# Side-chain replacements in a minibinder against an Ivy family lysozyme inhibitor

The target was an Ivy family c-type lysozyme inhibitor from Methylobacterium.

Target sequence: MRTLLAALFLAATAGEAVAADVYLFDLLHRPDYKRAYSAMLKSNPALPKWVAAYSRTLNGPSQAAKDISADGETYLLADVCKVHDCMDHKLQVIFSPDGRQAWGRLYENGNISWIGRPSPGLRKAAEQIEF

Starting minibinder sequence: MITLDRLAALREEVSRNSDLDPEVERRLWAELERVVRRGGGAREFLRVYREAVRGSWAWPLRNVERWLAA

The two are predicted to dock like this:
């Protein structure tokens, strides 16, 4: 096993495909995720203008999506920020395991607010994650 | 084949759509220039981009991929 792993390691590094990271941009090209995202935005009539602009263009700085575990389920957190103002203007979007629901955590100049009403477990898990 | 002129144009687009720390940005473009100069292809280029910007506020990989294909 270990000698095979050494040989496989060399062969694996030569032959392994590069895994692609997933971004909010990618998720919003999938119909279920797009519908969930759009429904989330409609639940908050006072969205920042830069969020509305991103929602139309799908062009903005992002980090790779990550998993959140809550209540025995795996949720997907993706994000975007206001270009050139990312320090103070960030949006996290959390998708349900099936991609049919979404919730937002919005950071604006030190103020954190939720878009939608996540379960207590999901809220607690998400609040462990830094912006 | 990605040329140095194309690399410079991409750098402008990435800068307009990213919020990278100066050190990350310098390392990114140094590494990508090395890929271009040794004749590396788009797959290697995109892999280097992905690794260099991991954990940063960057223009997503698929946006760069689409730009390179245009």
């Amino acid at each position: 096993m270990r000698t095979l792993l050494a040989a496989l390691f060399l062969a694996a590094t030569a032959g392994e495909a590069v895994a692609a990271d997933v971004y909010l941009f990618d998720l919003l090209h999938r119909p279920d995720y797009k519908r969930a995202y759009s429904a989330m935005l409609k639940s908050n009539p006072a969205l920042p203008k830069w969020v509305a602009a991103y929602s139309r263009t799908l062009n903005g700085p992002s980090q790779a999506a990550k998993d959140i575990s809550a209540d025995g389920e795996t949720y997907l957190l993706a994000d975007v920020c206001k270009v050139h103002d990312c320090m103070d203007h960030k949006l996290q979007v959390i998708f349900s395991p099936d991609g049919r629901q979404a919730w937002g955590r919005l950071y604006e100049n030190g103020n954190i607010s939720w878009i939608g009403r996540p379960s207590p477990g999901l809220r607690k898990a998400a609040e462990q994650i830094e912006f | 084949m990605i040329t140095l002129d194309r690399l410079a144009a991409l750098r402008e687009e990435v800068s307009r759509n990213s919020d990278l720390d100066p050190e990350v940005e310098r390392r990114l473009w140094a590494e990508l220039e090395r890929v271009v100069r040794r004749g590396g292809g788009a797959r290697e280029f995109l892999r280097v981009y992905r690794e260099a910007v991991r954990g940063s506020w960057a223009w997503p990989l698929r946006n760069v991929e689409r730009w390179l294909a245009a």

All structures and outcomes below are a structural model's predictions, plausible but not verified by measurement.

## The binder's loops and their neighbours

The first variant, p.Asp19Phe/p.Arg50His/p.Ser56Val, was predicted to bind much worse than the starting design. Binder loop residue Asp19 had rested against target Cys86 and hydrogen-bonded to its backbone. In helix 3, Arg50 had formed a salt bridge with target Asp21, while Ser56, in a loop, only grazed the target. Phenylalanine has no side-chain group for the hydrogen bond, and histidine is shorter than arginine and usually uncharged. The variant could not be placed reliably on the target, and no one replacement could be blamed.

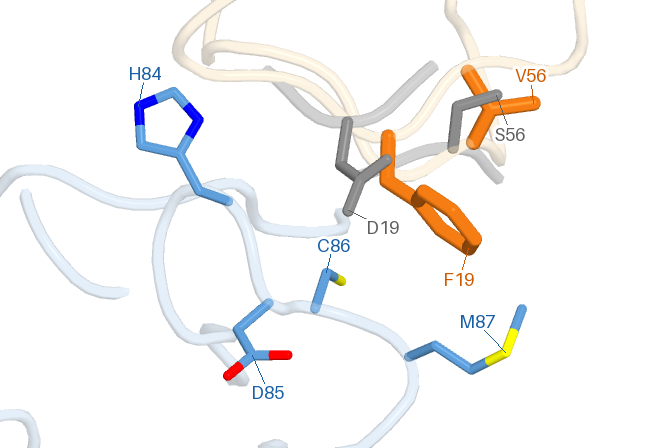
Binder p.Asp19Phe/p.Ser56Val with target His84, Asp85, Cys86 and Met87; close-ups show old side chains in gray, new ones in orange and target residues in blue. Each close-up shows one of several predicted models, with close polar atoms joined by dashes; the description keeps to bonds found in a majority of the models.

With p.Arg54His/p.Trp57Asp/p.Pro60Phe came a large predicted loss, and the binding position became uncertain. All three sites lay in a binder loop. Arg54 had paired its charge with target Asp21, and Pro60 had leaned on target Tyr23 and Phe25. Trp57 had nestled among target Pro61, Ser62, Gln63, Asp79, Val80, Cys81, Cys86 and Lys90. A small, charged aspartate would cover little of that surface, although the other replacements may also have mattered.

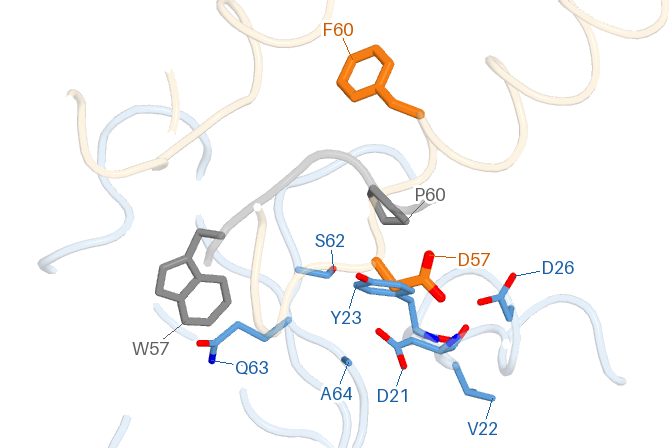
Binder p.Trp57Asp/p.Pro60Phe laid onto the earlier design's pose, with target Asp21, Tyr23, Ser62 and Gln63.

The variant p.Trp57Phe was predicted to bind far worse. No dependable complex emerged, even though phenylalanine preserved an aromatic ring. The larger double ring of tryptophan was probably needed to span the site between target Pro61, Cys81, Cys86 and Lys90. A replacement that is conservative by chemical class can still be drastic in shape.

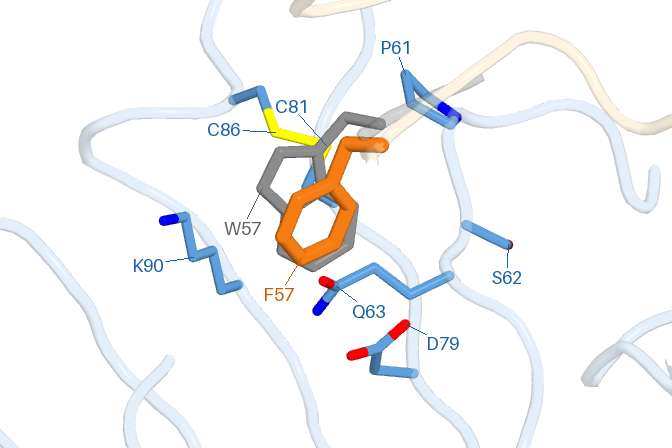
Binder p.Trp57Phe with target Pro61, Asp79, Cys81, Cys86 and Lys90.

Predicted binding was essentially unchanged by p.Arg62His, which was not carried forward. In binder helix 4, Arg62 had lain against target Phe25 and Asp26 and made a salt bridge with the latter. Histidine touched both residues and made a hydrogen bond to Asp26 instead, while binder Asn63 gained one to the backbone of target Leu58. A full positive charge therefore seemed dispensable when other polar contacts took its place.

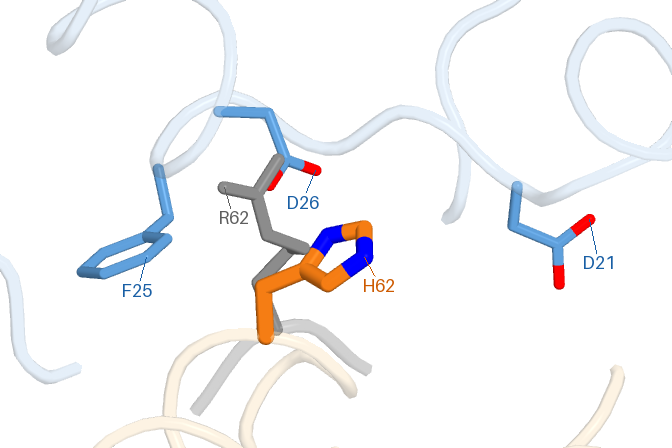
Binder p.Arg62His with target Asp21, Phe25 and Asp26.

For p.Arg16His/p.Asp19Asn/p.Pro60Phe, the result was a steep predicted loss. Arg16, in binder helix 1, had only brushed target Val83 and His84. Asparagine retained the size of Asp19, the partner of target Cys86, but removed its charge. Phenylalanine exchanged the compact, backbone-restraining ring of Pro60 for a bulky one beside target Tyr23 and Phe25. Crowding or a looser loop was possible, but without a trustworthy complex the cause stayed open.

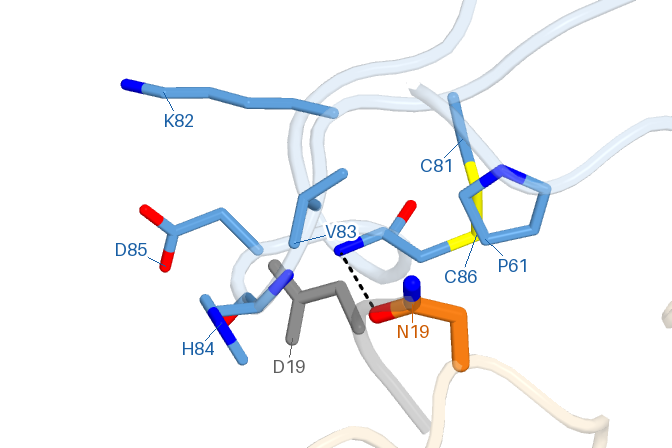
Binder p.Asp19Asn with target Cys81, Val83, His84, Asp85 and Cys86.

Next, p.Ala58Leu was predicted to bind much worse, with no well-defined placement. Binder loop residue Ala58 had shared a backbone-to-backbone hydrogen bond with target Ser62. Leucine has the same backbone groups, but such a bond requires the chains to approach closely, and its larger side chain probably prevented that.

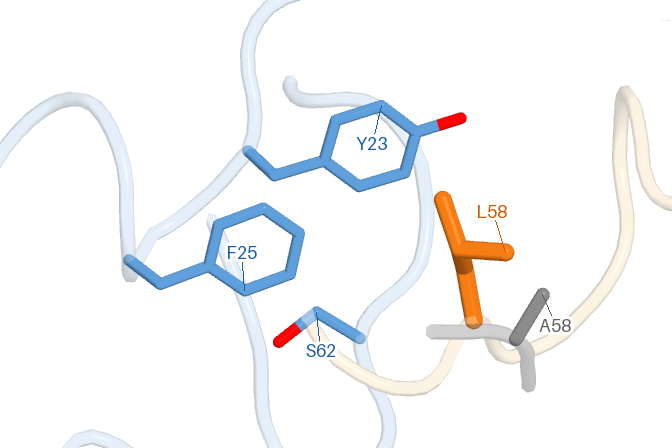
Binder p.Ala58Leu with target Tyr23, Phe25 and Ser62.

## Helix 4 and the loop before it

The replacement p.Asn63Gln gave a predicted gain and became the best design so far. In binder helix 4, Asn63 had rested on target Phe25. Glutamine kept that contact and added hydrogen bonds to target Asn59 and the backbone of target Leu58. Its extra methylene group apparently carried the amide far enough to engage this target loop while the side chain remained against the aromatic ring.

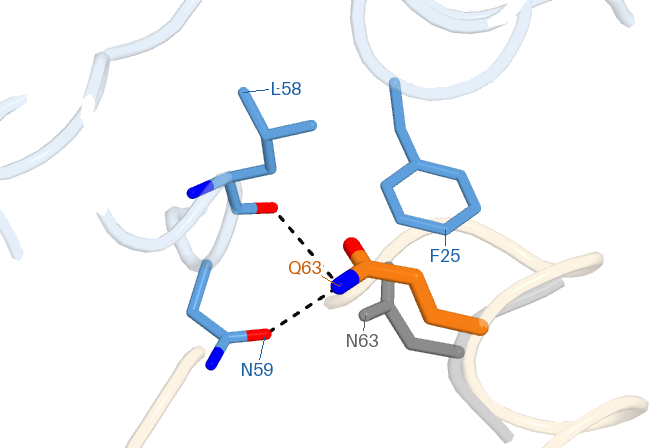
Binder p.Asn63Gln with target Phe25, Leu58 and Asn59.

Made on that design, p.Trp57Gly was predicted to bind far worse, and the model found no convincing way to dock it. Glycine removed the whole side chain that had stretched from target Pro61 to Lys90, and it would also make the binder loop more flexible. As with phenylalanine, the likely problem was an underfilled site.

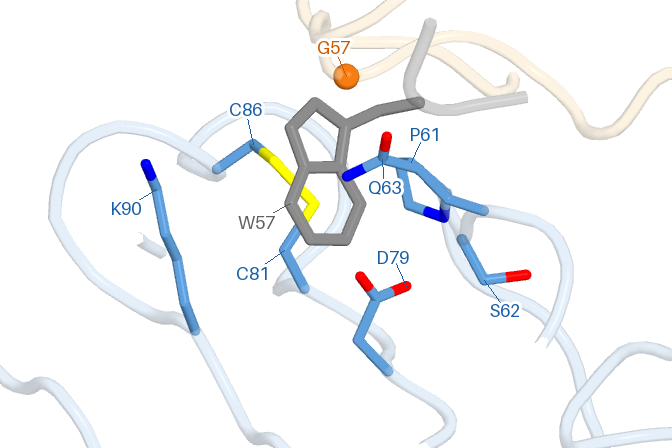
Binder p.Trp57Gly with target Pro61, Ser62, Asp79, Cys81, Cys86 and Lys90.

A large predicted loss followed p.Arg50Lys/p.Pro60Ala/p.Arg62Gln. Binder Arg50 and Arg62 had formed salt bridges with target Asp21 and Asp26, respectively. Lysine retained the charge but not arginine's broad, flat hydrogen-bonding group, and glutamine was neutral. Alanine offered less surface than Pro60 to target Tyr23 and Phe25. Any of these could have contributed, and the modelled complex was too uncertain to tell them apart.

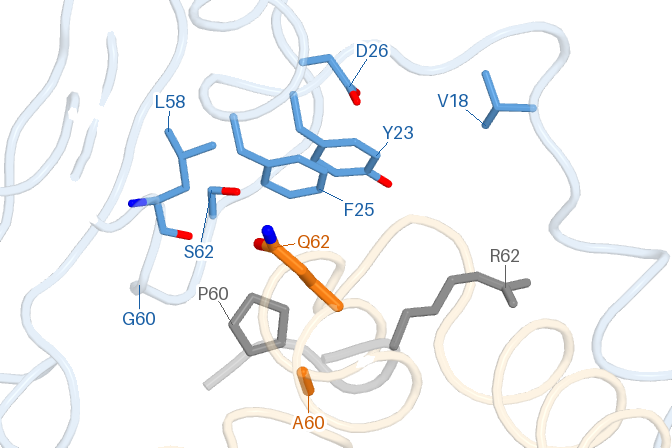
Binder p.Pro60Ala/p.Arg62Gln with target Tyr23, Phe25 and Asp26.

The variant p.Arg62Trp was predicted to bind much worse and had no settled position on the target. Binder Arg62 had been touching target Asp26 and pairing with its charge. Since histidine had been tolerated earlier, loss of charge alone was an unlikely explanation. Tryptophan was more probably too bulky, or too hydrophobic, beside the carboxylate.

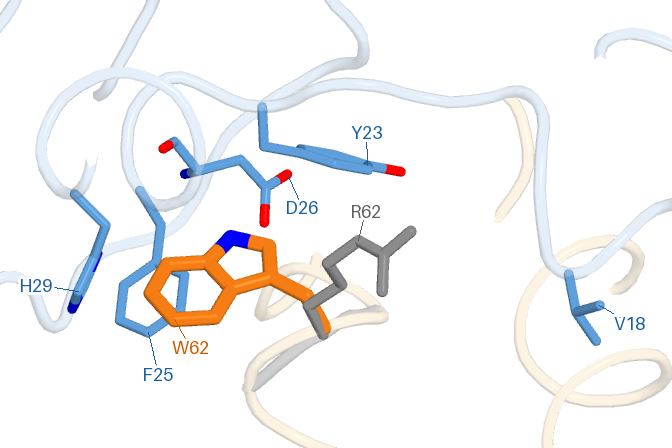
Binder p.Arg62Trp laid onto the earlier design's pose, with target Tyr23, Phe25, Asp26 and His29.

The combination p.Val53Ile/p.Trp57Gly/p.Gln63Ala produced a severe predicted loss, leaving no credible complex. Val53, in binder helix 3, had made no persistent contact with the target. Removing Trp57 had already been enough for a large predicted loss, and alanine also took away the amide that bonded to target Leu58 and Asn59. The effect of the isoleucine could not be read against that background.

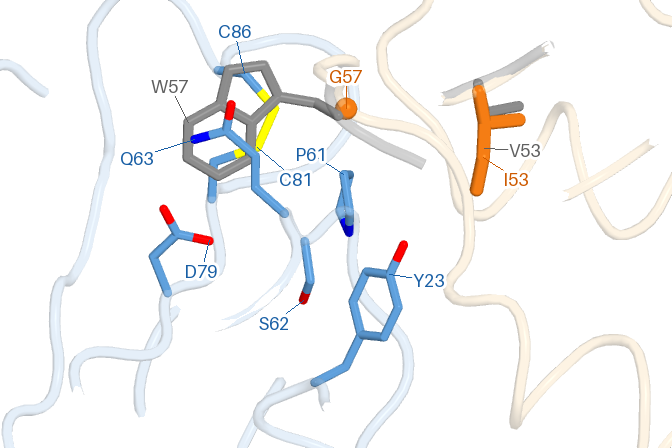
Binder p.Val53Ile/p.Trp57Gly laid onto the earlier design's pose, with target Pro61, Ser62, Asp79, Cys81 and Cys86.

Another variant, p.Pro60Arg/p.Gln63Met/p.Arg66Met, was predicted to bind far worse. All three original binder residues had touched target Phe25, and Arg66, in helix 4, had also hydrogen-bonded to target His29. Methionines can lie against an aromatic ring, but they could not reproduce the hydrogen bonds of Gln63 and Arg66. Arginine at position 60 put a long, charged chain in place of a compact ring. The docking was unreliable, so these remained possible explanations only.

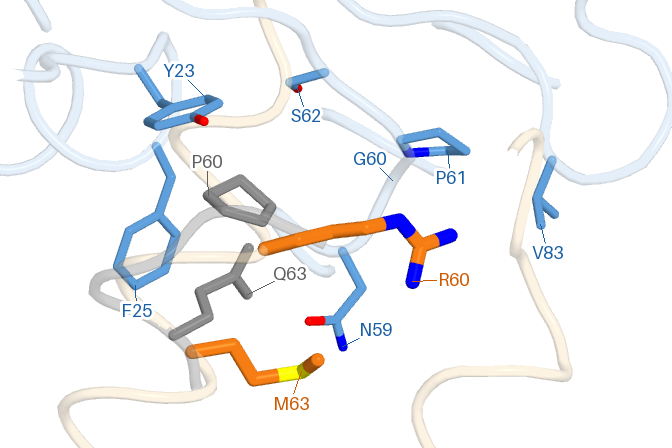
Binder p.Pro60Arg/p.Gln63Met laid onto the earlier design's pose, with target Tyr23, Phe25 and Asn59.

## Helix 1

The variant p.Asn17Met was predicted to bind better, and it took over as the best design so far, with Gln63 retained. In binder helix 1, Asn17 had only skimmed target Asn59, Gly60, Pro61 and Val83. Methionine settled against Asn59, probably because its longer, flexible side chain could close the gap. Elsewhere, binder Arg66 came to rest on target His29, and binder Asp19 lost its hydrogen bond to target Cys86. That bond was evidently not essential.

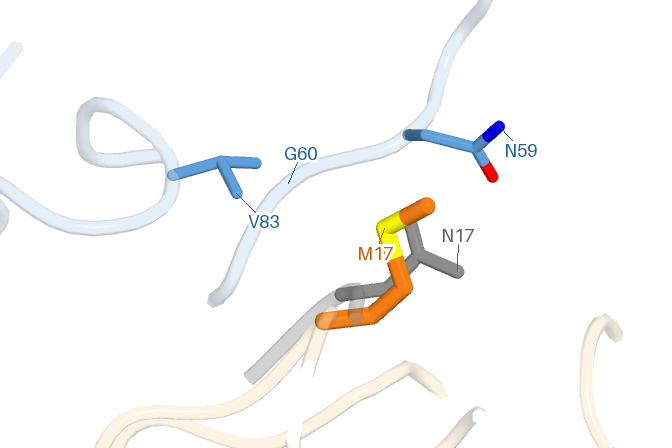
Binder p.Asn17Met with target Asn59, Gly60 and Val83.

## Around target Phe25

For p.Arg66Leu, there was a large predicted loss and no reliable bound arrangement. Binder Arg66 had lain across target Phe25 and His29 and hydrogen-bonded to the histidine. Leucine is shorter and cannot make that bond, which may have mattered in this particular sequence.

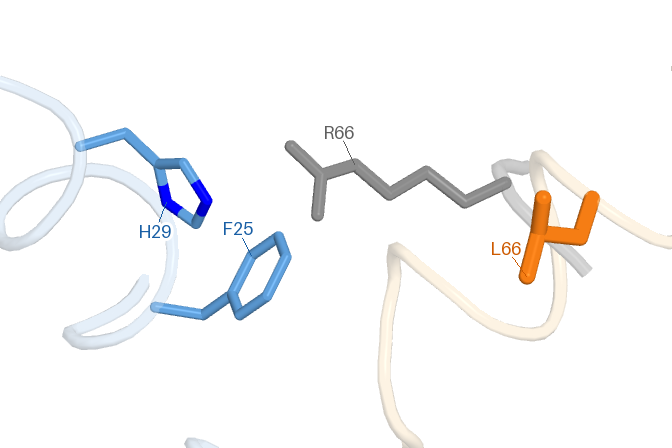
Binder p.Arg66Leu laid onto the earlier design's pose, with target Phe25 and His29.

The variant p.Ser56Lys/p.Leu61Glu/p.Arg66Leu was predicted to bind better and became the best design so far. Binder Leu66 kept the contact with target Phe25, a suitable partner for a hydrophobic side chain, but gave up His29. Lys56, like the serine before it, only grazed target Ser62 and Gln63. In binder helix 4, Leu61 had brushed target Tyr23, and Glu61 lightly touched Ala20 and Asp21 as well. Meanwhile, binder Arg50 left its salt bridge with Asp21 and moved against target Ala19 and Ala20.

The same leucine had thus given a large predicted loss alone and a predicted gain in company. Lys56, Glu61 or both must have changed its context, but their faint contacts did not explain how.

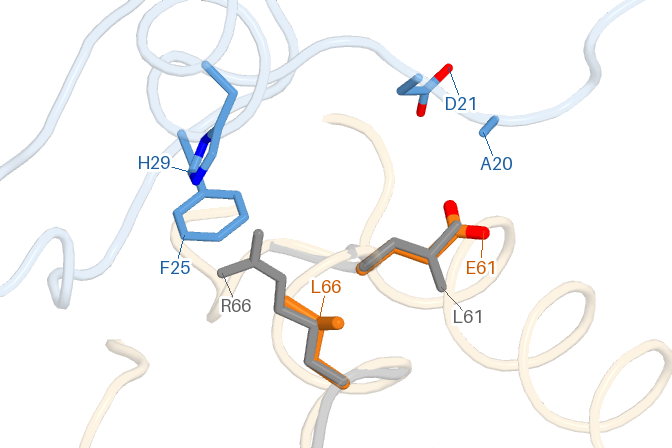
Binder p.Leu61Glu/p.Arg66Leu with target Ala20, Asp21, Phe25 and His29.

The reversion p.Gln63Asn was predicted to bind much worse. Binder Asn63 still touched target Phe25 and bonded to the backbone of target Leu58, but the hydrogen bond to target Asn59 disappeared. Binder Arg50 also lost contact with target Ala19, and a new backbone hydrogen bond between binder Arg16 and target His84 did not compensate. Together with the earlier forward replacement, this suggested that glutamine's reach to Asn59 was important.

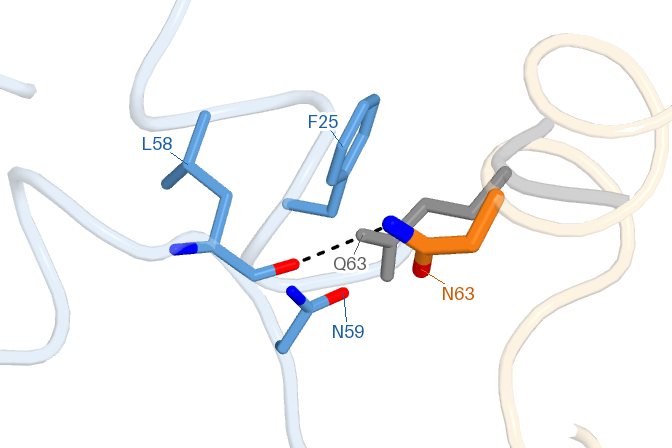
Binder p.Gln63Asn with target Phe25, Leu58 and Asn59.

With p.Gly55Pro/p.Glu61Val/p.Gln63Leu, the predicted loss was large and the binder's placement doubtful. Binder Gly55 had only skimmed target Gln63, but proline would restrict the loop leading to binder Trp57. Valine removed the charge at position 61, near target Ala20, Asp21 and Tyr23, and is less suited to a helix. Leucine at position 63 could not hydrogen-bond to target Leu58 or Asn59. The individual effects were not separable.

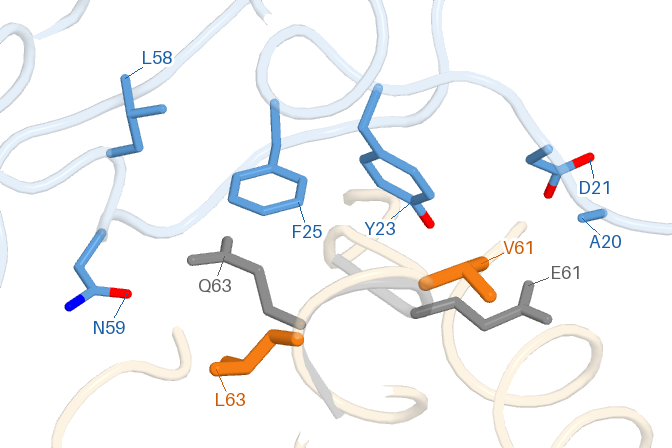
Binder p.Glu61Val/p.Gln63Leu laid onto the earlier design's pose, with target Asp21, Tyr23, Phe25, Leu58 and Asn59.

## The whole interface

The best design overall carried p.Asn17Met/p.Ser56Lys/p.Leu61Glu/p.Asn63Gln/p.Arg66Leu. It was predicted to bind far better than the starting design, and its interface was modelled with confidence.

Final minibinder sequence: MITLDRLAALREEVSRMSDLDPEVERRLWAELERVVRRGGGAREFLRVYREAVRGKWAWPERQVELWLAA

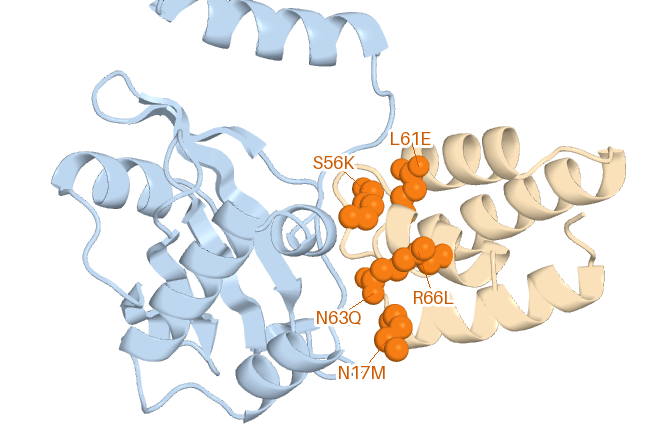
The final complex, with the target in pale blue, the binder in pale orange and side chains that differ from the start as orange spheres.

The predictions favored a binder anchored by Trp57, filling the target site that included Pro61, Cys81, Cys86 and Lys90. Beside it, a small Ala58 suited the backbone hydrogen bond to target Ser62. Target Asn59 was best served by hydrogen bonds from binder Trp59 and Gln63, with the long, nonpolar Met17 alongside. Position 63 called for an amide with enough reach to engage both Asn59 and the backbone of target Leu58.

Target Phe25 was covered by binder Pro60, Arg62, Gln63 and Leu66. Proline was the safest choice at position 60, though it was never replaced alone, and leucine at 66 was favored only together with Lys56 and Glu61. At the edge, binder Arg54 kept its salt bridge with target Asp21, whereas those of Arg50 and Arg62 were absent from the final complex. The predictions argued against smaller residues at 57, added bulk at 58, tryptophan at 62 and a shorter amide at 63.